Side chain swaps in a nanobody against signal peptidase I

The target was signal peptidase I from the FCB group: MPGGGAATTLGRYKTIGWIVLIALATRLFVLQTYRMPSASMEDSILVGDYLLAFTLSYGPFIPATNIRLPGFGSPKSGDAVVVRFPHDTEREILKRCMAGPGQTVEIRNKILYLDGKRTVDPKKSKYIDPRVLPKESPDGVRDNYGPVTIPPGHYFVIGDNRDNSDDSRFWGFVQEHDIVAKPSLVYFSWEPDPESPVYEGPGSMPAILAYNVAHFFQLVRWDRIGTVIE

The starting nanobody, numbered sequentially along its chain, was: QVQLQESGGGLVQPGGSLRLSCAASGSISSYSMIGWYRQAPGKQREPVAISRAQLQERYAEPVKGRFTISRDNAQNKVYLQMNSLKPEDTAVYYCWLRRALEREHSWGQGTQVTVSS

Co-folded model of the target and the binder:
């Protein structure tokens, strides 16, 4: 059949167009990626982990609007969540939702209580500071908090790295509207390397790239890839 | 770095009232913790009243019912209304700010409150 070049080229454009449309629709309505920049969820999620987080779990937003489409449900106790911080829509943080509307949250000497009952800490959570800060100290809410009852439509989020997380203990409850995705899977992980060249402007980029290429298999945390986030 | 400046301190008789004001050089969001600490002569600095994001205000036991904290986020100010003052309230009062997602705390230079007959 003559015209194979033109028909094959048109077919390639249609295929590429569908791939782009499917990728865009997935990114807009199903999932997002999230890079973990902080230690606040150690050892559940490590600095340098790259995550798939499902926006469909709680409902995606129509682009450039605050209109939220239906999702599979509301955040549940124990869910890791991606939170869009109010007044800084470019800042997303990742914490664990430990309590929801109507529950009473209290922390006594680092132990979290819900409705008067001691909770089970997340499996890979940790406490790295042996001190219990006094209630009257500036950061005392880290170790002693509440009791306080969560209002309707609000959630209490806390890092798994309990002594190294800036979370609801310090800045209060998160609205359901601001809980945007449920992280589920580590798809890539890059170990921070203190010997890596430091970014000092565009002229330092070749050295950084050469270092990363030379050390690629050392820097990738292969054992992290495929980790399911509980 | 946010700078804090207190005002409104002074000398007052027992049973009197003062209103302290704290002006912040930067934005105060509803997610910030902001409030007042005091330090009496020879004692450690202690919390007096703290306004917390989306939470009920926290007051030290000796001042409950007498002191009221309020905040004006639009003007970047926080106030401490001190009523029924007692000689044991004599201290330097400091404004304190902890901005959300920032671990650094900001302190004012302090304003003296003296309650004596």

All structures and binding effects here were computed, and only experiments could confirm them.

Round 1 tried Y31->F in CDR1, and the prediction was that binding stayed about the same. Both rings lay against target F85 and W171, with phenylalanine touching P86 in place of H87. The hydroxyl seemed to add little on this aromatic patch. The starting sequence remained the working design.

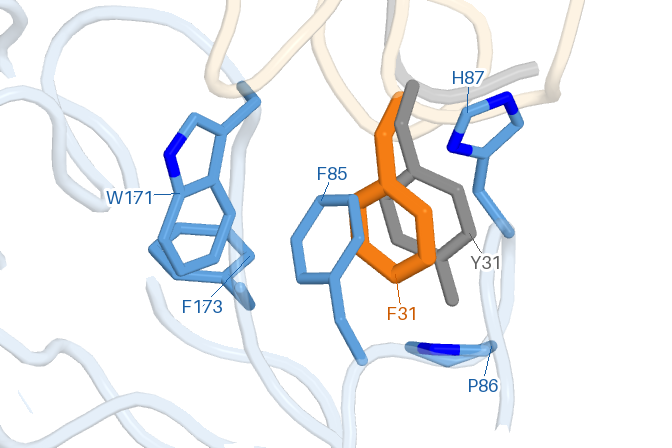
Y31->F, with the old side chain in gray, the new one in orange, and target F85, P86, H87 and W171 in blue. These views use one predicted model apiece and draw its polar contacts as dashes; the text follows the consensus of the predictions, so the two can differ.

In round 2, modeling suggested that, upon L101->G in CDR3, the binder lost much of its affinity. Leucine had nestled against target F85, R91, I93 and W171 while its backbone hydrogen bonded to D166. The variant could not be placed reliably and was dropped. Glycine probably both emptied a largely hydrophobic site and loosened the loop.

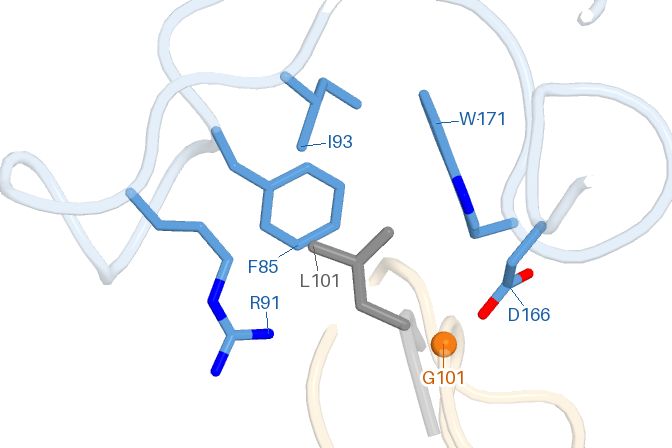
L101->G laid onto the earlier design's pose, with target F85, R91, I93, D166 and W171.

Due to A53->P in CDR2, the predicted interaction was reinforced in round 3. Alanine and proline both rested on target W171, so the contacts did not explain the gain. Proline restricts the backbone and may have held the loop in a suitable shape. The swap entered the working design.

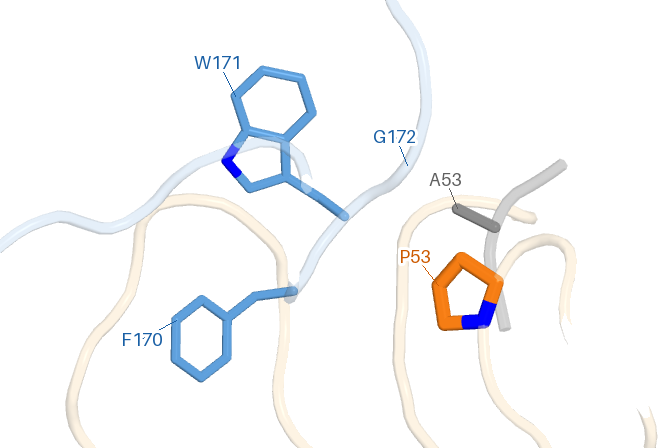
A53->P beside target F170, W171 and G172.

With the working design as the baseline, R98->Y in CDR3 sharply lowered predicted affinity in round 4. Arginine had formed salt bridges with target D139 and D166 and leaned on F170. A neutral tyrosine could not offer that charge pairing, the likely reason that no dependable binding arrangement emerged. R98 stayed.

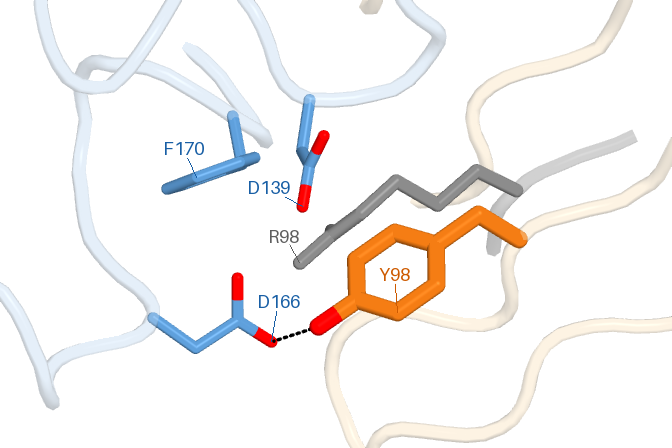
R98->Y with target D139, D166 and F170.

Round 5 tried Q54->N in CDR2, which was expected to strengthen binding. The shorter amide kept the hydrogen bond to the backbone of target F173 and still lay against that residue, but gave up G172. Elsewhere, binder R58 met target K135. The shorter reach may have let the loop sit more comfortably, and N54 was carried forward.

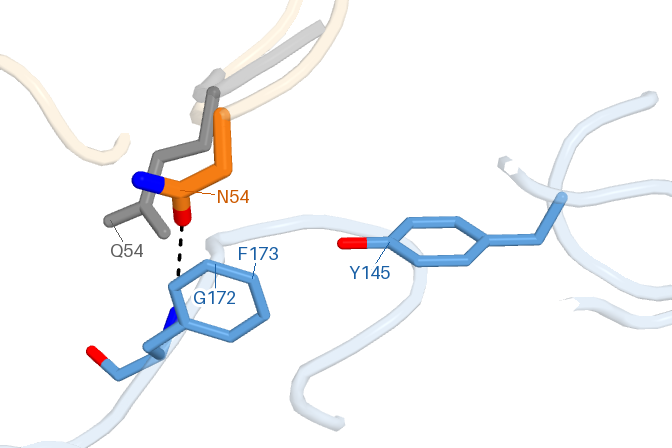
Q54->N near target Y145, G172 and F173.

In round 6, modeling indicated that, upon A100->I in CDR3, the binder lost a great deal of affinity. Isoleucine touched target F85 and W171 as alanine had, but binder L101 came away from target W171, and binder R58 from target K135. The branched side chain probably crowded a tight space, and alanine was retained.

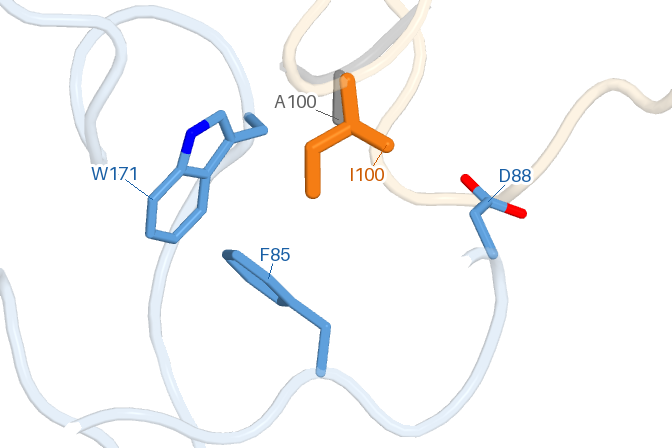
A100->I with target F85, D88 and W171.

After E102->H in CDR3, the computed interaction was essentially undisturbed in round 7. Glutamate had only grazed target D166, and histidine merely brushed R91 and D166. Nearby gains and losses may have cancelled: for example, binder S32 reached target F170 and W171, while binder Y31 left target P86 and W171. The swap was not adopted.

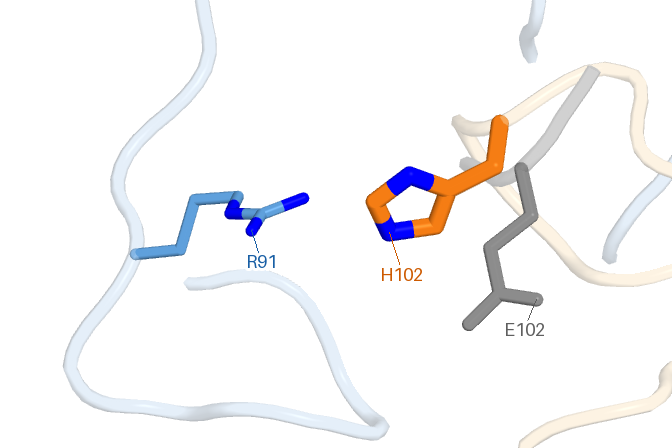
E102->H beside target R91.

Against the working design, round 8's CDR2 swaps N54->S, L55->F and R58->G together lowered predicted affinity. Serine preserved the hydrogen bond to the target F173 backbone, and phenylalanine covered target Y145 and V148 as leucine had. Glycine lost arginine's contact with target K135. No single swap could be blamed, and all three were set aside.

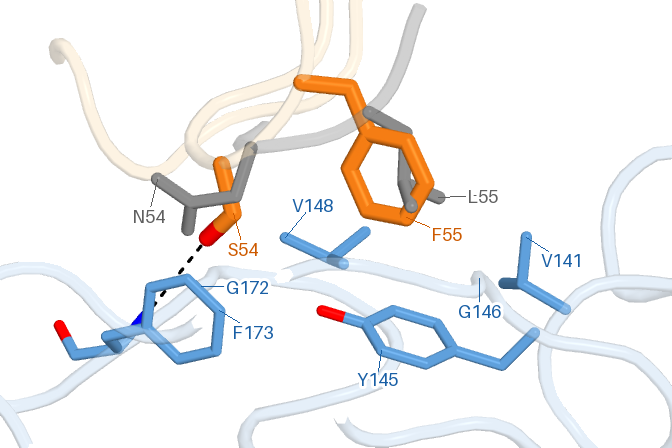
N54->S and L55->F with target Y145, V148 and F173.

For A100->P in round 9, the prediction was that binding remained roughly unchanged. Proline kept alanine's contacts with target F85 and W171, and binder R52 picked up target V141. The compact ring apparently fitted where isoleucine had not, but the working design kept alanine.

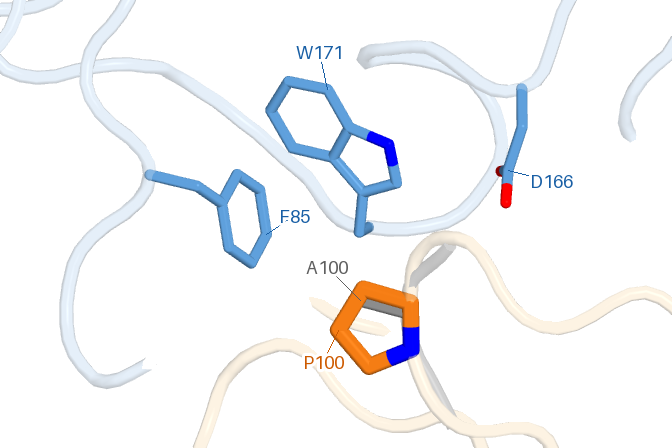
A100->P with target F85, D166 and W171.

In round 10, modeling suggested that, upon L55->A in CDR2, affinity fell steeply. Leucine had reached target Y145 and V148, whereas alanine made no lasting contact, and binder R58 also lost target K135. A methyl group seemed too short to cover this hydrophobic patch, so L55 stayed.

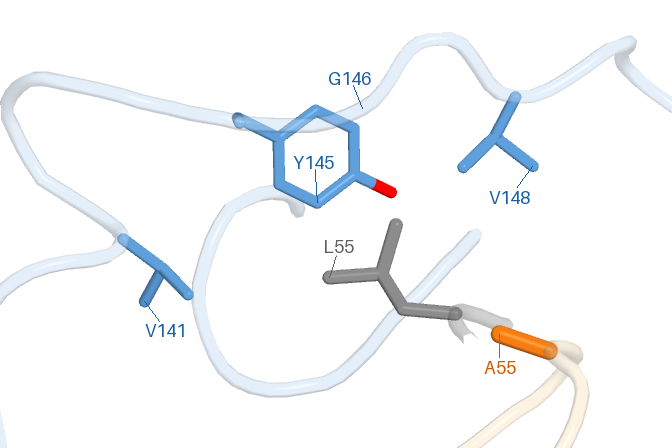
L55->A near target V141, Y145 and V148.

Due to L101->I, the predicted interaction was severely undermined in round 11. Isoleucine still met target F85, R91, I93 and W171 and kept the backbone hydrogen bond to D166, losing only the packing against D166. That hardly explained so large a drop, though branching next to the backbone may have strained the loop. Leucine was kept.

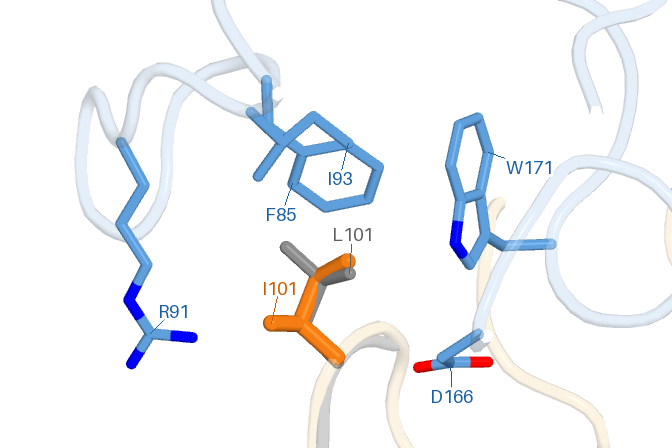
L101->I among target F85, R91, I93, D166 and W171.

Relative to the working design, Y31->F and M33->P in CDR1, with R58->S in CDR2, raised predicted affinity in round 12. F31 retained tyrosine's contacts with target F85, P86, H87 and W171. Methionine had lain against target V141 and F170, while proline only skimmed F170. Serine traded arginine's contact with target K135 for a faint one with E136, and binder L101 stopped packing against target D166.

Meanwhile, binder R52 settled against target V141 and hydrogen bonded to the backbone of S137 and P138. The smaller side chains may have made room for it, although credit could not be given to any one swap. All three joined the working design.

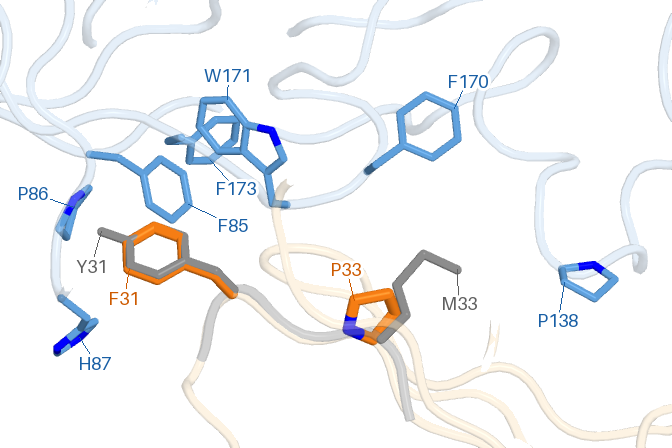
Y31->F and M33->P with target F85, P86, H87, F170 and W171.

Round 13 tried R52->Y in CDR2, which was expected to weaken binding greatly. Tyrosine kept target V141 and the hydrogen bond to P138 but lost the one to S137. Binder L55 also left target Y145 and V148, and binder F31 left target W171. The rigid ring may have shifted the binder, at a cost that a new salt bridge from binder E102 to target R91 did not repay. R52 stayed.

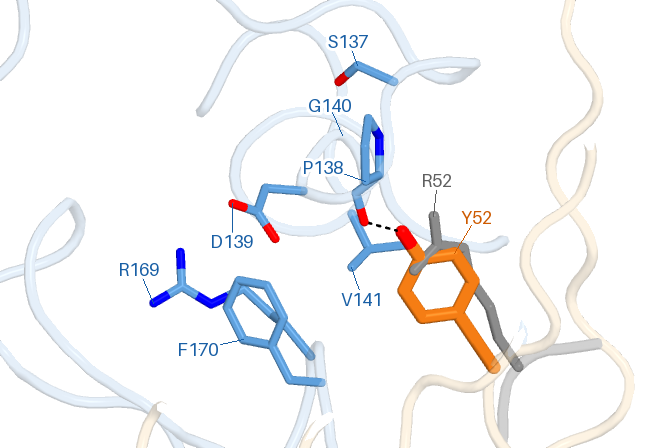
R52->Y with target S137, P138, D139 and V141.

In round 14, modeling suggested that, upon N54->Y, A100->P and L101->G, the binder lost affinity. Tyrosine spread over target P151, G172 and F173 but lacked the hydrogen bond to the F173 backbone. Proline added target H87 to alanine's contacts, while glycine shed leucine's packing and kept only the backbone hydrogen bond to target D166. Either loss could have mattered, and the set was dropped.

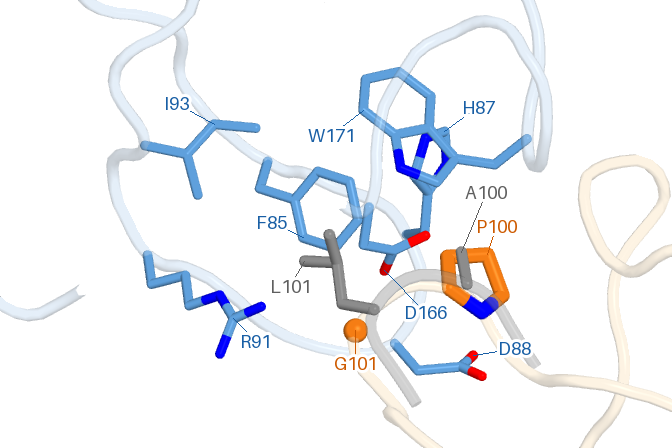
A100->P and L101->G with target F85, H87, D88, D166 and W171.

Following A100->P, L101->G and E102->S in CDR3, the computed interaction was largely undisturbed in round 15. Leucine's packing disappeared again, but the backbones of G101 and S102 hydrogen bonded to target D166. P100 touched target F85 and exchanged W171 for H87, which also hydrogen bonded to binder S29. Proline may have steadied the glycine loop, although other positions also differed from round 2. The working design was unchanged.

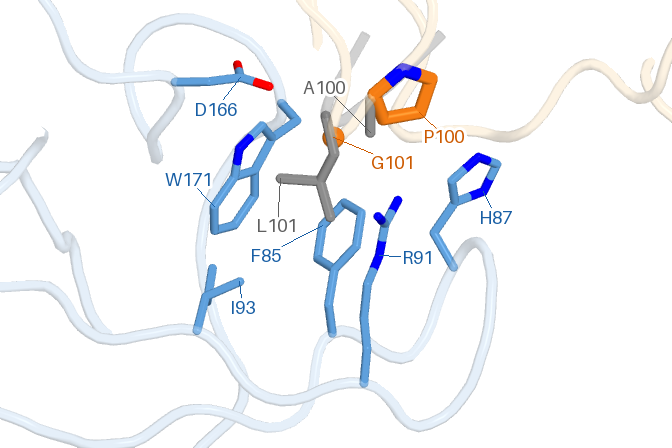
A100->P and L101->G beside target F85, H87, R91 and D166.

With the working design as the baseline, A100->P, L101->G and H105->T in CDR3 kept predicted affinity about level in round 16, and none was adopted. P100 lay against target F85 and W171, and G101 held only its backbone bond to target D166. Threonine kept histidine's contact with target P138 but lost the hydrogen bond to D139. New contacts from binder S29 to target H87 and binder I50 to target E136 may have compensated. This repeated tolerance of the proline and glycine pair made N54->Y the likelier cause of the decline in round 14.

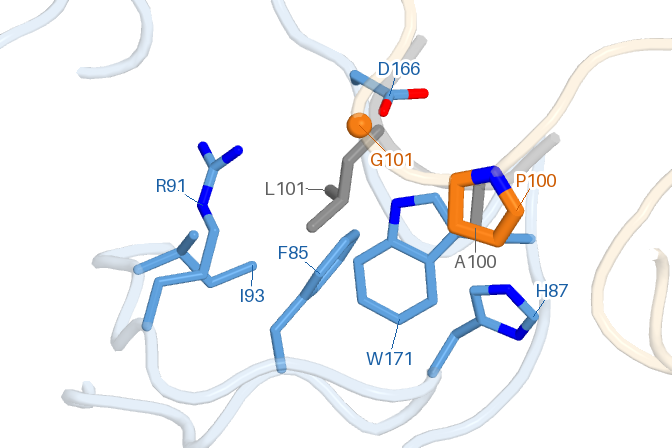
A100->P and L101->G near target F85, I93, D166 and W171.

The best design overall came from round 12. It carried Y31->F, M33->P, A53->P, Q54->N and R58->S, had a confidently modeled interface, and was predicted to bind far better than the starting nanobody.

Its sequence was: QVQLQESGGGLVQPGGSLRLSCAASGSISSFSPIGWYRQAPGKQREPVAISRPNLQESYAEPVKGRFTISRDNAQNKVYLQMNSLKPEDTAVYYCWLRRALEREHSWGQGTQVTVSS

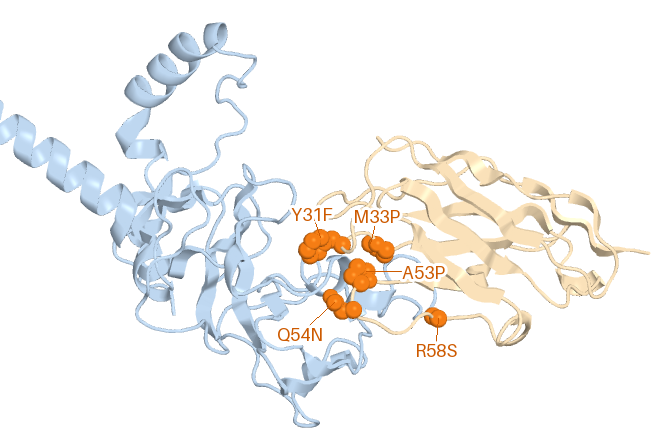
The whole final complex, with the target in pale blue, the binder in pale orange, and side chains that differ from the start as orange spheres.

The predictions favored a binder that combined well placed arginines with closely fitting hydrophobic side chains. Binder R98 supplied positive charge to target D139 and D166, and binder R52 hydrogen bonded to the target backbone at S137 and P138. Leucine suited binder position 55, against target Y145 and V148, and position 101, against target F85, I93 and W171. Around target W171, the favored binder residues were an aromatic ring at 31, proline at 53 and a compact alanine or proline at 100. At binder position 54, asparagine did best, hydrogen bonding to the backbone of target F173. Binder P33 and S58 were favored as a set with F31, while positions 102 and 105 appeared more forgiving.

The predictions argued against replacing binder R52 or R98 with tyrosine, shortening L55 to alanine, or putting isoleucine at 100 or 101, and probably against losing the hydrogen bond at 54. Glycine at 101 was tolerated only in later designs that also had proline at 100, and even there it brought no predicted gain.